Target, holo-[acyl-carrier-protein] synthase from Actinomycetota: MSVGIDVVDVGRLKEALSRTPELEERLFTPAERDYCETKVDPSVHLAGTLAAKEAVMKALHLVPLIVWASRIEVLRDPSGAPHARVSGSSANIELSISHDGPVAAAIAIAGHTRAPDRATELGPWLDKIGEAI

Starting binder, a nanobody (VHH): EVQLVESGGGLVQPGGSLRLSCAASGFTFSEWGMSWVRQAPGKGLEWIGRILYTGSTDYNPSLESLVTISRDNSKNTLYLQMNSLRAEDTATYYCARGPLGPGSRLDAARYWGQGTTVTVSS

A model of the two together, with the target as the first chain:
Amino acid sequence: MSVGIDVVDVGRLKEALSRTPELEERLFTPAERDYCETKVDPSVHLAGTLAAKEAVMKALHLVPLIVWASRIEVLRDPSGAPHARVSGSSANIELSISHDGPVAAAIAIAGHTRAPDRATELGPWLDKIGEAI
Amino acid sequence: EVQLVESGGGLVQPGGSLRLSCAASGFTFSEWGMSWVRQAPGKGLEWIGRILYTGSTDYNPSLESLVTISRDNSKNTLYLQMNSLRAEDTATYYCARGPLGPGSRLDAARYWGQGTTVTVSS
């Protein structure tokens, strides 16, 4: 079981997105953008989504962000609860996202399950004493 | 660079119809939700409606019977069809990138067009 945590400054993300026009497309999927942009303060939810992606990356030992940002999709069910989908992986990932004031934070807990594809040798490492990422 | 250019505005008589266009460039149009917003002379911004990247739409309830938002992803163009126009619909009409909603802070949208002016007068 692996754990990742990340914190994102909402204001700094908002400033970065304004300064770099293409960044939002590189960091967020269309579904994530539509979800966040319908909210009262989209920047808070974009920051939470980014924190979740980075928490998942830390839990799975994935780098760099520019490669994995679009391959880790943070979805919300009808209740608003977040969950992650990682391209090429069936890892069970538990997510929690919170925001307060100027920051958003996320924690990701990855269970060791059957991973069907590899980007970093995640799936079989327990079975074969394989080192993942 | 992101560009949004509205067109199709002009003078129209009460009861008339008008179709506005928003030509988009500099981003992957088909992967973005889009919005229409208007500003009457001397007034604040008023949200008209939005279209999600999936094509699903939502409208300001006070305008819902009068407007239709559509998109043509092959032409990178957003449309606003307005019918049964009234003098109170006189405004500058803007498109914005992102599916802004009634709960969104409209002044926080990062990319807007220059606007096209619609005047409804007999």

Residues are numbered sequentially along each chain, not by an antibody scheme. The target site runs from helical residues L17 and S18, past loop residue P21, across an acidic helical surface bearing E24, E25, D34 and E37, and into the loop from K39 to D41. In the starting binder, CDR1 sets W32 against target E24, E25 and R33. CDR2 gathers around target D34, and CDR3 reaches both ends of the site.

Every structure and outcome here comes from computation, and none from an assay. Each variant is made from the best design so far and compared with it, and all replacements are in the binder.

## Variant 1: F27N and G103W

With F27N in CDR1 and G103W in CDR3, predicted binding is greatly reduced. Beforehand, F27 only grazes target E25, and G103 only grazes target V40. The variant cannot be placed reliably on the target, so its contacts are unknown. Losing an aromatic ring might unsettle CDR1, but the effects of the two replacements cannot be separated. Neither is kept.

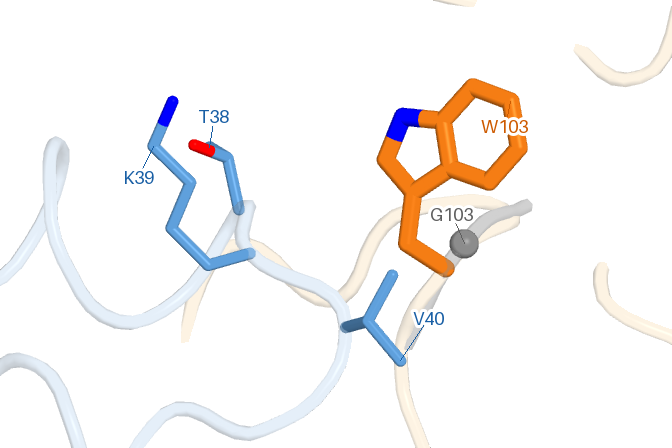
G103W, laid onto the earlier pose near target T38, K39 and V40, with the old side chain gray, the new one orange and target residues blue. Only one of the repeated predictions is pictured each time, with dashes for its possible hydrogen bonds; the description keeps to bonds found in a majority of the models.

## Variant 2: L52E and R105V

L52E in CDR2 and R105V in CDR3 are together predicted to impair binding severely. L52 rests against target D34, while R105 lies near the like charge of target K14. No dependable complex emerges for the variant. A glutamate beside target D34 would plausibly be repelled, outweighing any relief from removing the arginine. The starting design stays.

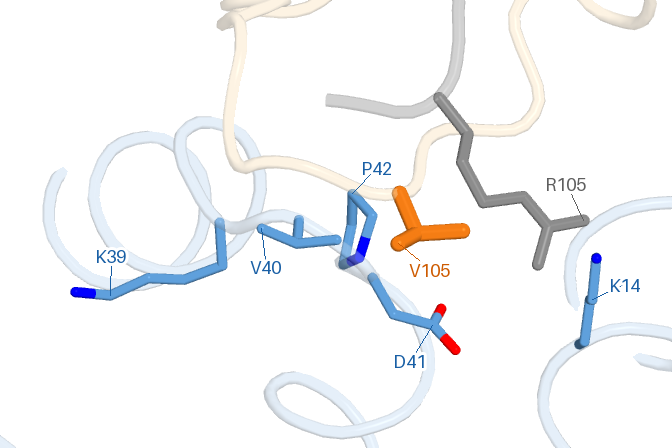
R105V, overlaid on the earlier pose, with target K14 and K39 to P42.

## Variant 3: R50S and G103S

The modelled interaction gets much weaker with R50S in CDR2 and G103S in CDR3. R50 originally leans on target T38, and G103 brushes target V40. Serine may be too short to fill the arginine's place or support its neighbours, although the variant's placement is too uncertain to show this. Both replacements are dropped.

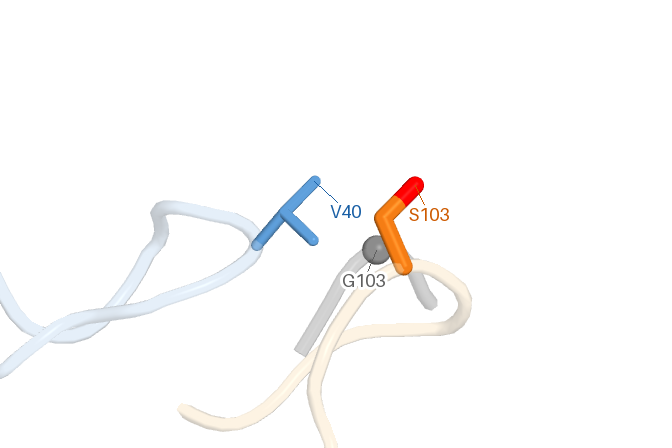
G103S, overlaid on the earlier pose, beside target V40.

## Variant 4: G103N and S104T

The adjacent CDR3 replacements G103N and S104T improve predicted binding. N103, like the glycine, makes only glancing contact with target V40. Where S104 hydrogen-bonds to the backbone of target K39, T104 bonds to the backbones of target T38 and K39 and packs against K39 and P42. Binder A108 also settles onto target P42, while binder R50 loses its packing on target T38.

Threonine retains the hydroxyl and adds a methyl group, which could both orient it and supply nonpolar surface. This variant alone cannot assign the credit, and it becomes the best design so far with both replacements.

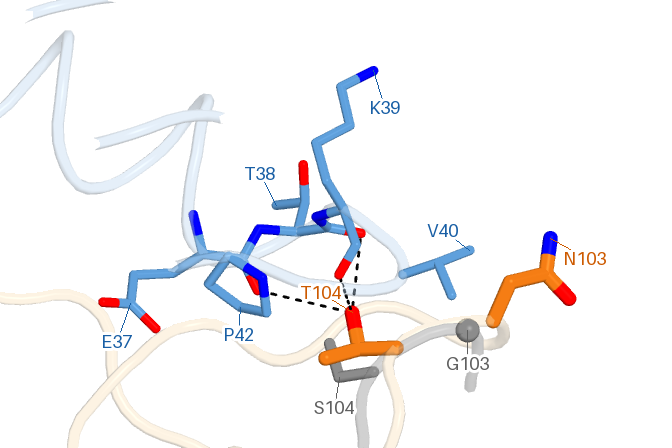
S104T and G103N with target E37, T38, K39, V40 and P42.

## Variant 5: T104S

T104S restores the serine while leaving N103 in place, and predicted binding is weaker. The threonine's hydrogen bonds and packing give way to faint contacts along target E37 to V40. A backbone hydrogen bond between binder R105 and target V40 also disappears, as does the packing of binder A108 on target P42. This single replacement shows that threonine contributes in its own right, perhaps by steadying the surrounding loop. T104 is retained.

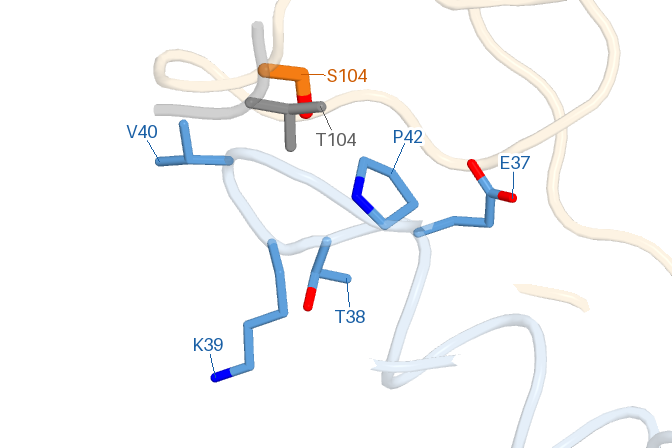
T104S beside target E37 to V40 and P42.

## Variant 6: P102R

P102R in CDR3 is predicted to improve binding. Neither the proline nor the arginine makes a lasting contact with the target, so the contacts do not explain the gain. A freer loop backbone or added positive charge near an acidic surface might contribute. R102 joins N103 and T104 in the best design so far.

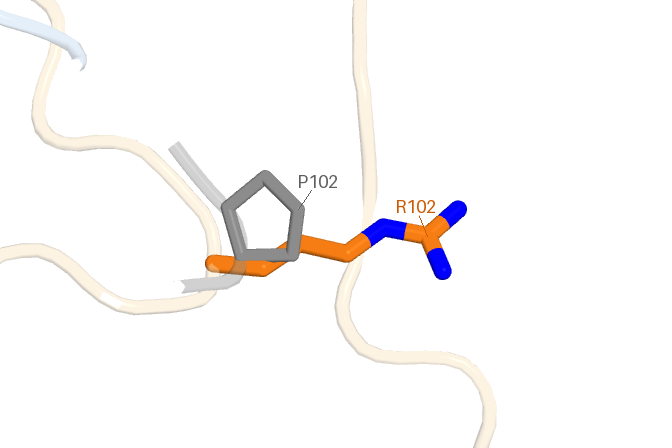
P102R, with no target residue close enough to be drawn.

## Variant 7: L52F and R110L

Combining L52F in CDR2 with R110L in CDR3 leaves predicted binding far weaker. In the best design so far, L52 meets target D34, and R110 lies along target L17 and S18 while forming a salt bridge with target E24. The variant has no well-defined bound position. Leucine cannot form that salt bridge, a likely cost, and the phenylalanine may also fit poorly. Neither is carried forward.

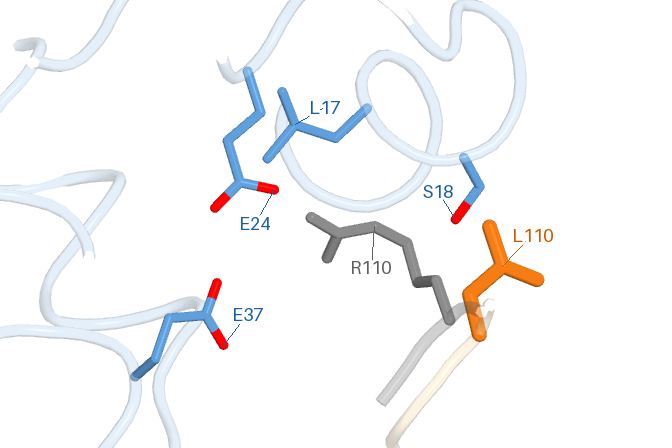
R110L, overlaid on the earlier pose, with target L17, S18, E24 and E37.

## Variant 8: N103W

After N103W in CDR3, predicted binding is essentially unchanged. Tryptophan skims target V40 just as asparagine does, and its large ring finds no further packing. This tolerance suggests that F27N is the more damaging replacement in variant 1, although the neighbouring CDR3 residues now differ. N103 stays.

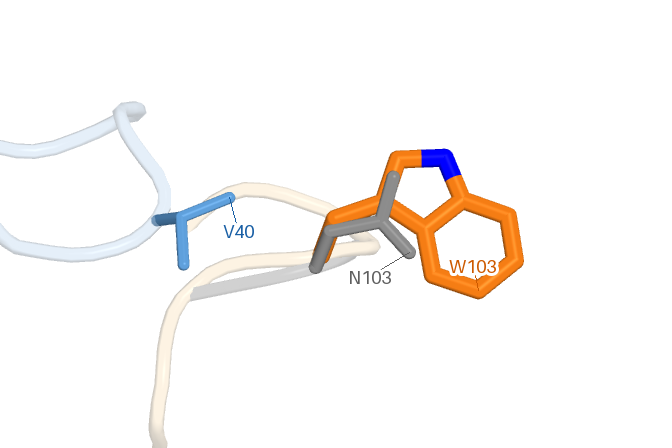
N103W beside target V40.

## Variant 9: T28K and E31F

The CDR1 replacements T28K and E31F reduce predicted binding. Position 28 keeps its backbone hydrogen bond to target E25. Position 31 still lies against target P30 and bonds through its backbone to target R33. These unchanged contacts leave the loss unexplained, but the lysine gains no salt bridge and the phenylalanine no new partner. The pair is discarded.

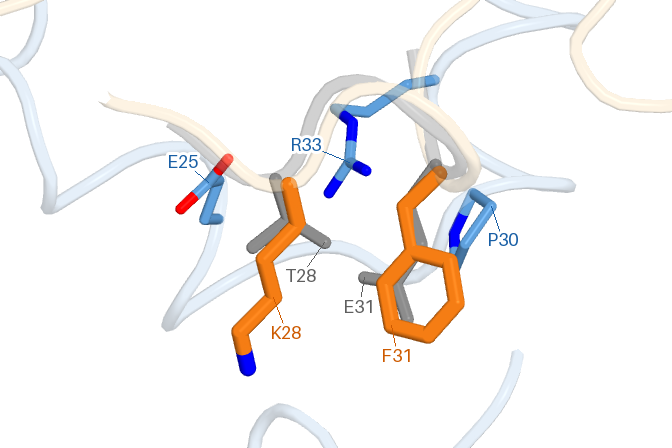
E31F and T28K with target E25, P30 and R33.

## Variant 10: Y53V and R105A

With Y53V in CDR2 and R105A in CDR3, the modelled interaction weakens sharply. Y53 covers target P30, A31 and D34, and its backbone bonds to D34. R105, though still near target K14, by now forms a salt bridge with target D41 and a backbone hydrogen bond with target V40. The variant yields no trustworthy arrangement. The shorter side chains probably give up both aromatic packing and charge pairing, and the best design so far stands.

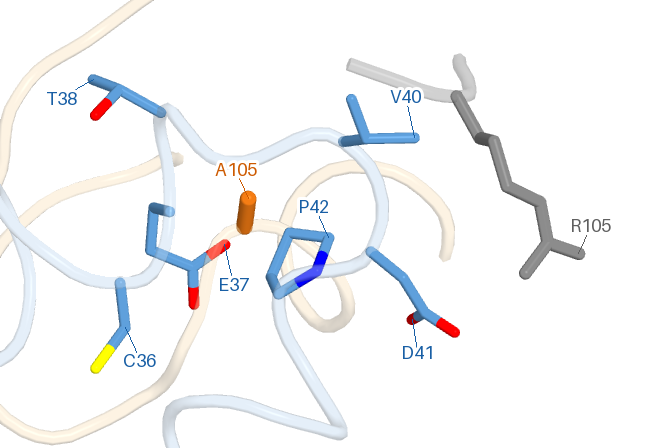
R105A, overlaid on the earlier pose, with target residues including V40, D41 and P42.

## Variant 11: Y53K and P99Y

Y53K in CDR2 and P99Y in CDR3 are predicted to impair binding greatly. Y53 spreads over target P30, A31 and D34, and the compact P99 sits against target D34, E37 and T38. The new contacts cannot be established. Tyrosine may be too large for position 99, and a flexible lysine may substitute poorly for the flat ring at 53. Neither is adopted.

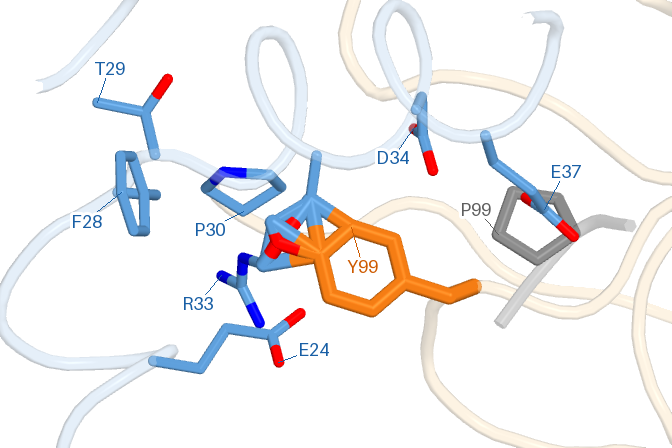
P99Y with target residues including E24, R33, D34 and E37.

## Variant 12: R50K and L52H

Predicted binding is much reduced by the CDR2 pair R50K and L52H. At this stage R50 has only marginal contact with target T38, whereas L52 still presses on target D34. The variant cannot be positioned with confidence. Because lysine preserves the charge at 50, the loss may reflect the more polar histidine at 52 or a structural role specific to arginine. R50 and L52 remain.

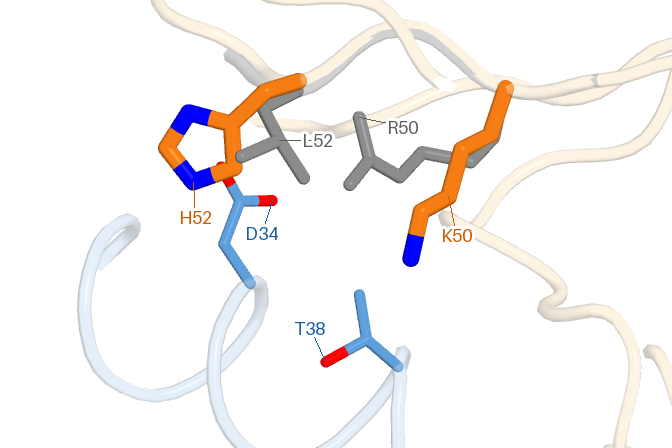
L52H and R50K, overlaid on the earlier pose, with target D34 and T38.

## Variant 13: P99L and T104L

P99L and T104L, both in CDR3, make the modelled interaction far weaker. P99 fits against target D34, E37 and T38, while T104 bonds to the backbone of target T38 and K39 and packs against K39 and P42. No reliable complex is obtained for the variant. Leucine lacks the hydroxyl used at 104 and may crowd the target helix at 99, so either could account for the loss. Both are set aside.

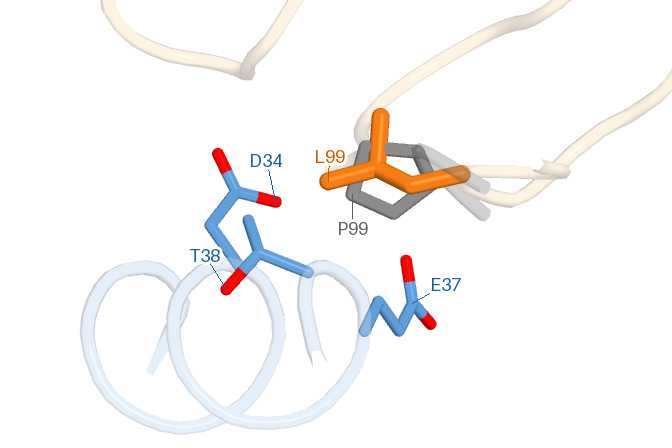
P99L with target D34, E37 and T38.

## Variant 14: E31S and P99A

With E31S in CDR1 and P99A in CDR3, predicted binding is stronger. S31 preserves the packing on target P30 and the backbone bond to target R33, and adds a side-chain hydrogen bond to R33. A99 still rests on target D34, but in place of proline's packing on target E37 and T38, its backbone hydrogen-bonds to E37 and to the backbone of T38.

Alanine is smaller than proline and has a free backbone NH, which may allow a closer polar fit. Both positions gain contacts, so neither takes sole credit. This variant becomes the best design so far.

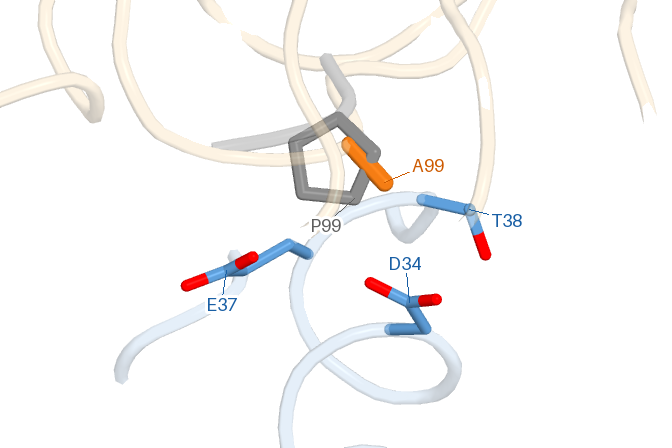
P99A with target D34, E37 and T38.

## Variant 15: L52W and Y111S

L52W in CDR2 and Y111S in CDR3 are predicted to impair binding. W52 extends the packing from target D34 to T38, while S111 gives up tyrosine's light contact with target S18 and P21. Binder T28 gains a hydrogen bond to target E25. However, binder A99 loses its backbone bonds to target E37 and T38, and binder A108 no longer packs against target P42. The bulky tryptophan may displace CDR3, or the loop may need Y111 for support. The variant is not kept.

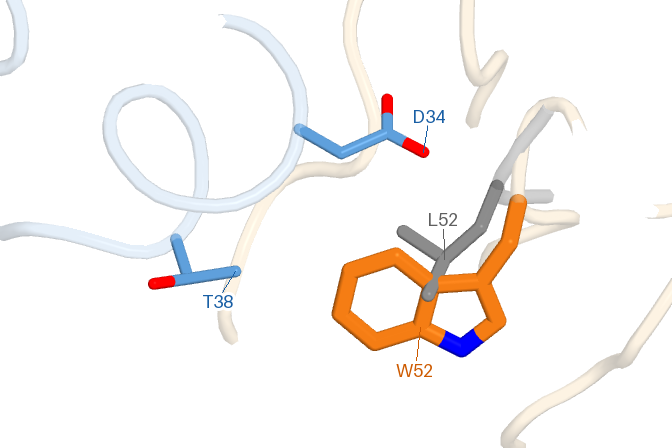
L52W beside target D34 and T38.

## Variant 16: N103R

N103R in CDR3 leaves predicted binding about the same. Arginine, like asparagine, only brushes target V40. The salt bridge between binder R105 and target D41 is lost without an evident net cost, suggesting that it is dispensable or compensated for. The best design so far keeps N103.

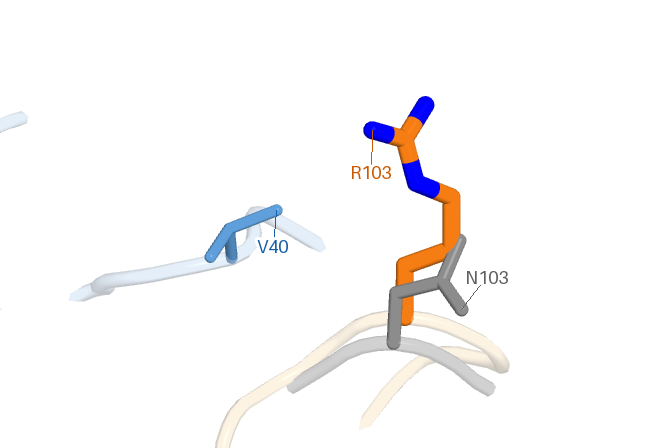
N103R beside target V40.

## Variant 17: R50H and A99E

Predicted binding is far weaker with R50H in CDR2 and A99E in CDR3. R50 scarcely reaches target T38, but A99 lies directly on target D34 and bonds through its backbone to target E37 and T38. The variant's position on the target is unresolved. Glutamate at 99 would put bulk and negative charge beside the target's carboxylates, a plausible cause, though H50 may contribute. Both are dropped.

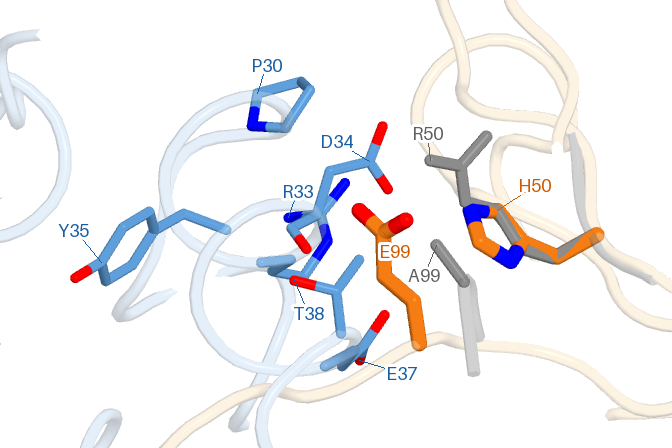
A99E and R50H, overlaid on the earlier pose, with target residues including D34, E37 and T38.

## Variant 18: T104S

T104S, now in a design carrying S31, A99 and R102, again weakens the modelled interaction. This time serine maintains the hydrogen bonds to the backbone of target E37, T38 and K39, and only the packing on target P42 is lost. That packing is also lost in variant 5, which points to a role for threonine's methyl group. T104 stays.

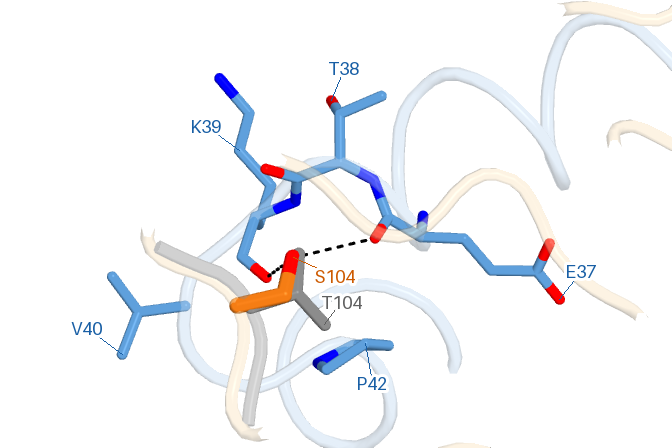
T104S with target E37, T38, K39, V40 and P42.

## The resulting design

The best design overall is variant 14: EVQLVESGGGLVQPGGSLRLSCAASGFTFSSWGMSWVRQAPGKGLEWIGRILYTGSTDYNPSLESLVTISRDNSKNTLYLQMNSLRAEDTATYYCARGALGRNTRLDAARYWGQGTTVTVSS

It carries E31S, P99A, P102R, G103N and S104T. Its predicted binding is much stronger than that of the starting design, and its interface is modelled with confidence.

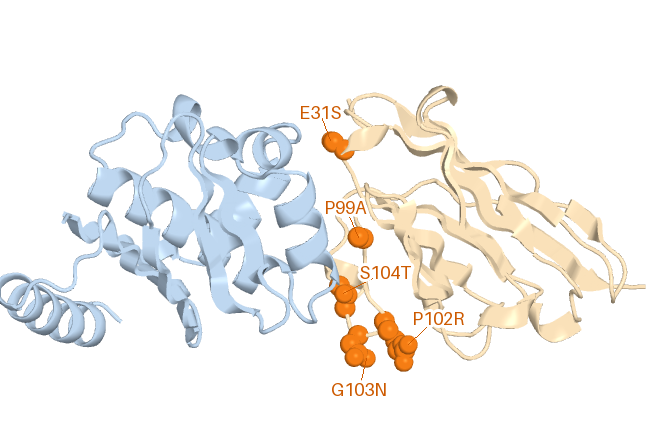
The whole final complex, with the target pale blue, the binder pale orange and the side chains that differ from the start as orange spheres.

## What the predictions favor

The clearest preference is for threonine at binder position 104, where it combines hydrogen bonds to the backbone of target E37 to K39 with packing on target P42. Small residues at 31 and 99 are favored as a pair, with serine bonding to target R33 and alanine bringing its backbone to target E37 and T38. Arginine is preferred to proline at 102 despite having no steady contact, and position 103 accepts asparagine, tryptophan or arginine about equally.

The rest of the modelled interface comes from residues present at the start. Binder W32 covers target E24, E25 and R33, and the backbones of binder T28 and G33 bond to target E25 and D34, respectively. An aliphatic L52 meets target D34, an aromatic Y53 covers target P30 and A31, and a cationic R110 pairs with target E24. Binder R105 and A108 hold target V40 to P42. None of these is varied alone, and W32, G33 and A108 are never varied, so their individual importance is inferred.

The predictions disfavor variants that put bulky or acidic residues at binder position 99, exchange L52 for an acidic or aromatic residue, or give up F27, R50, Y53 or R110, although all of that evidence comes from paired replacements. Overall, they favor compact side chains and hydrogen bonds involving the backbone where the binder lies closest to this acidic surface, with the surrounding aromatic packing and the salt bridge to target E24 left intact.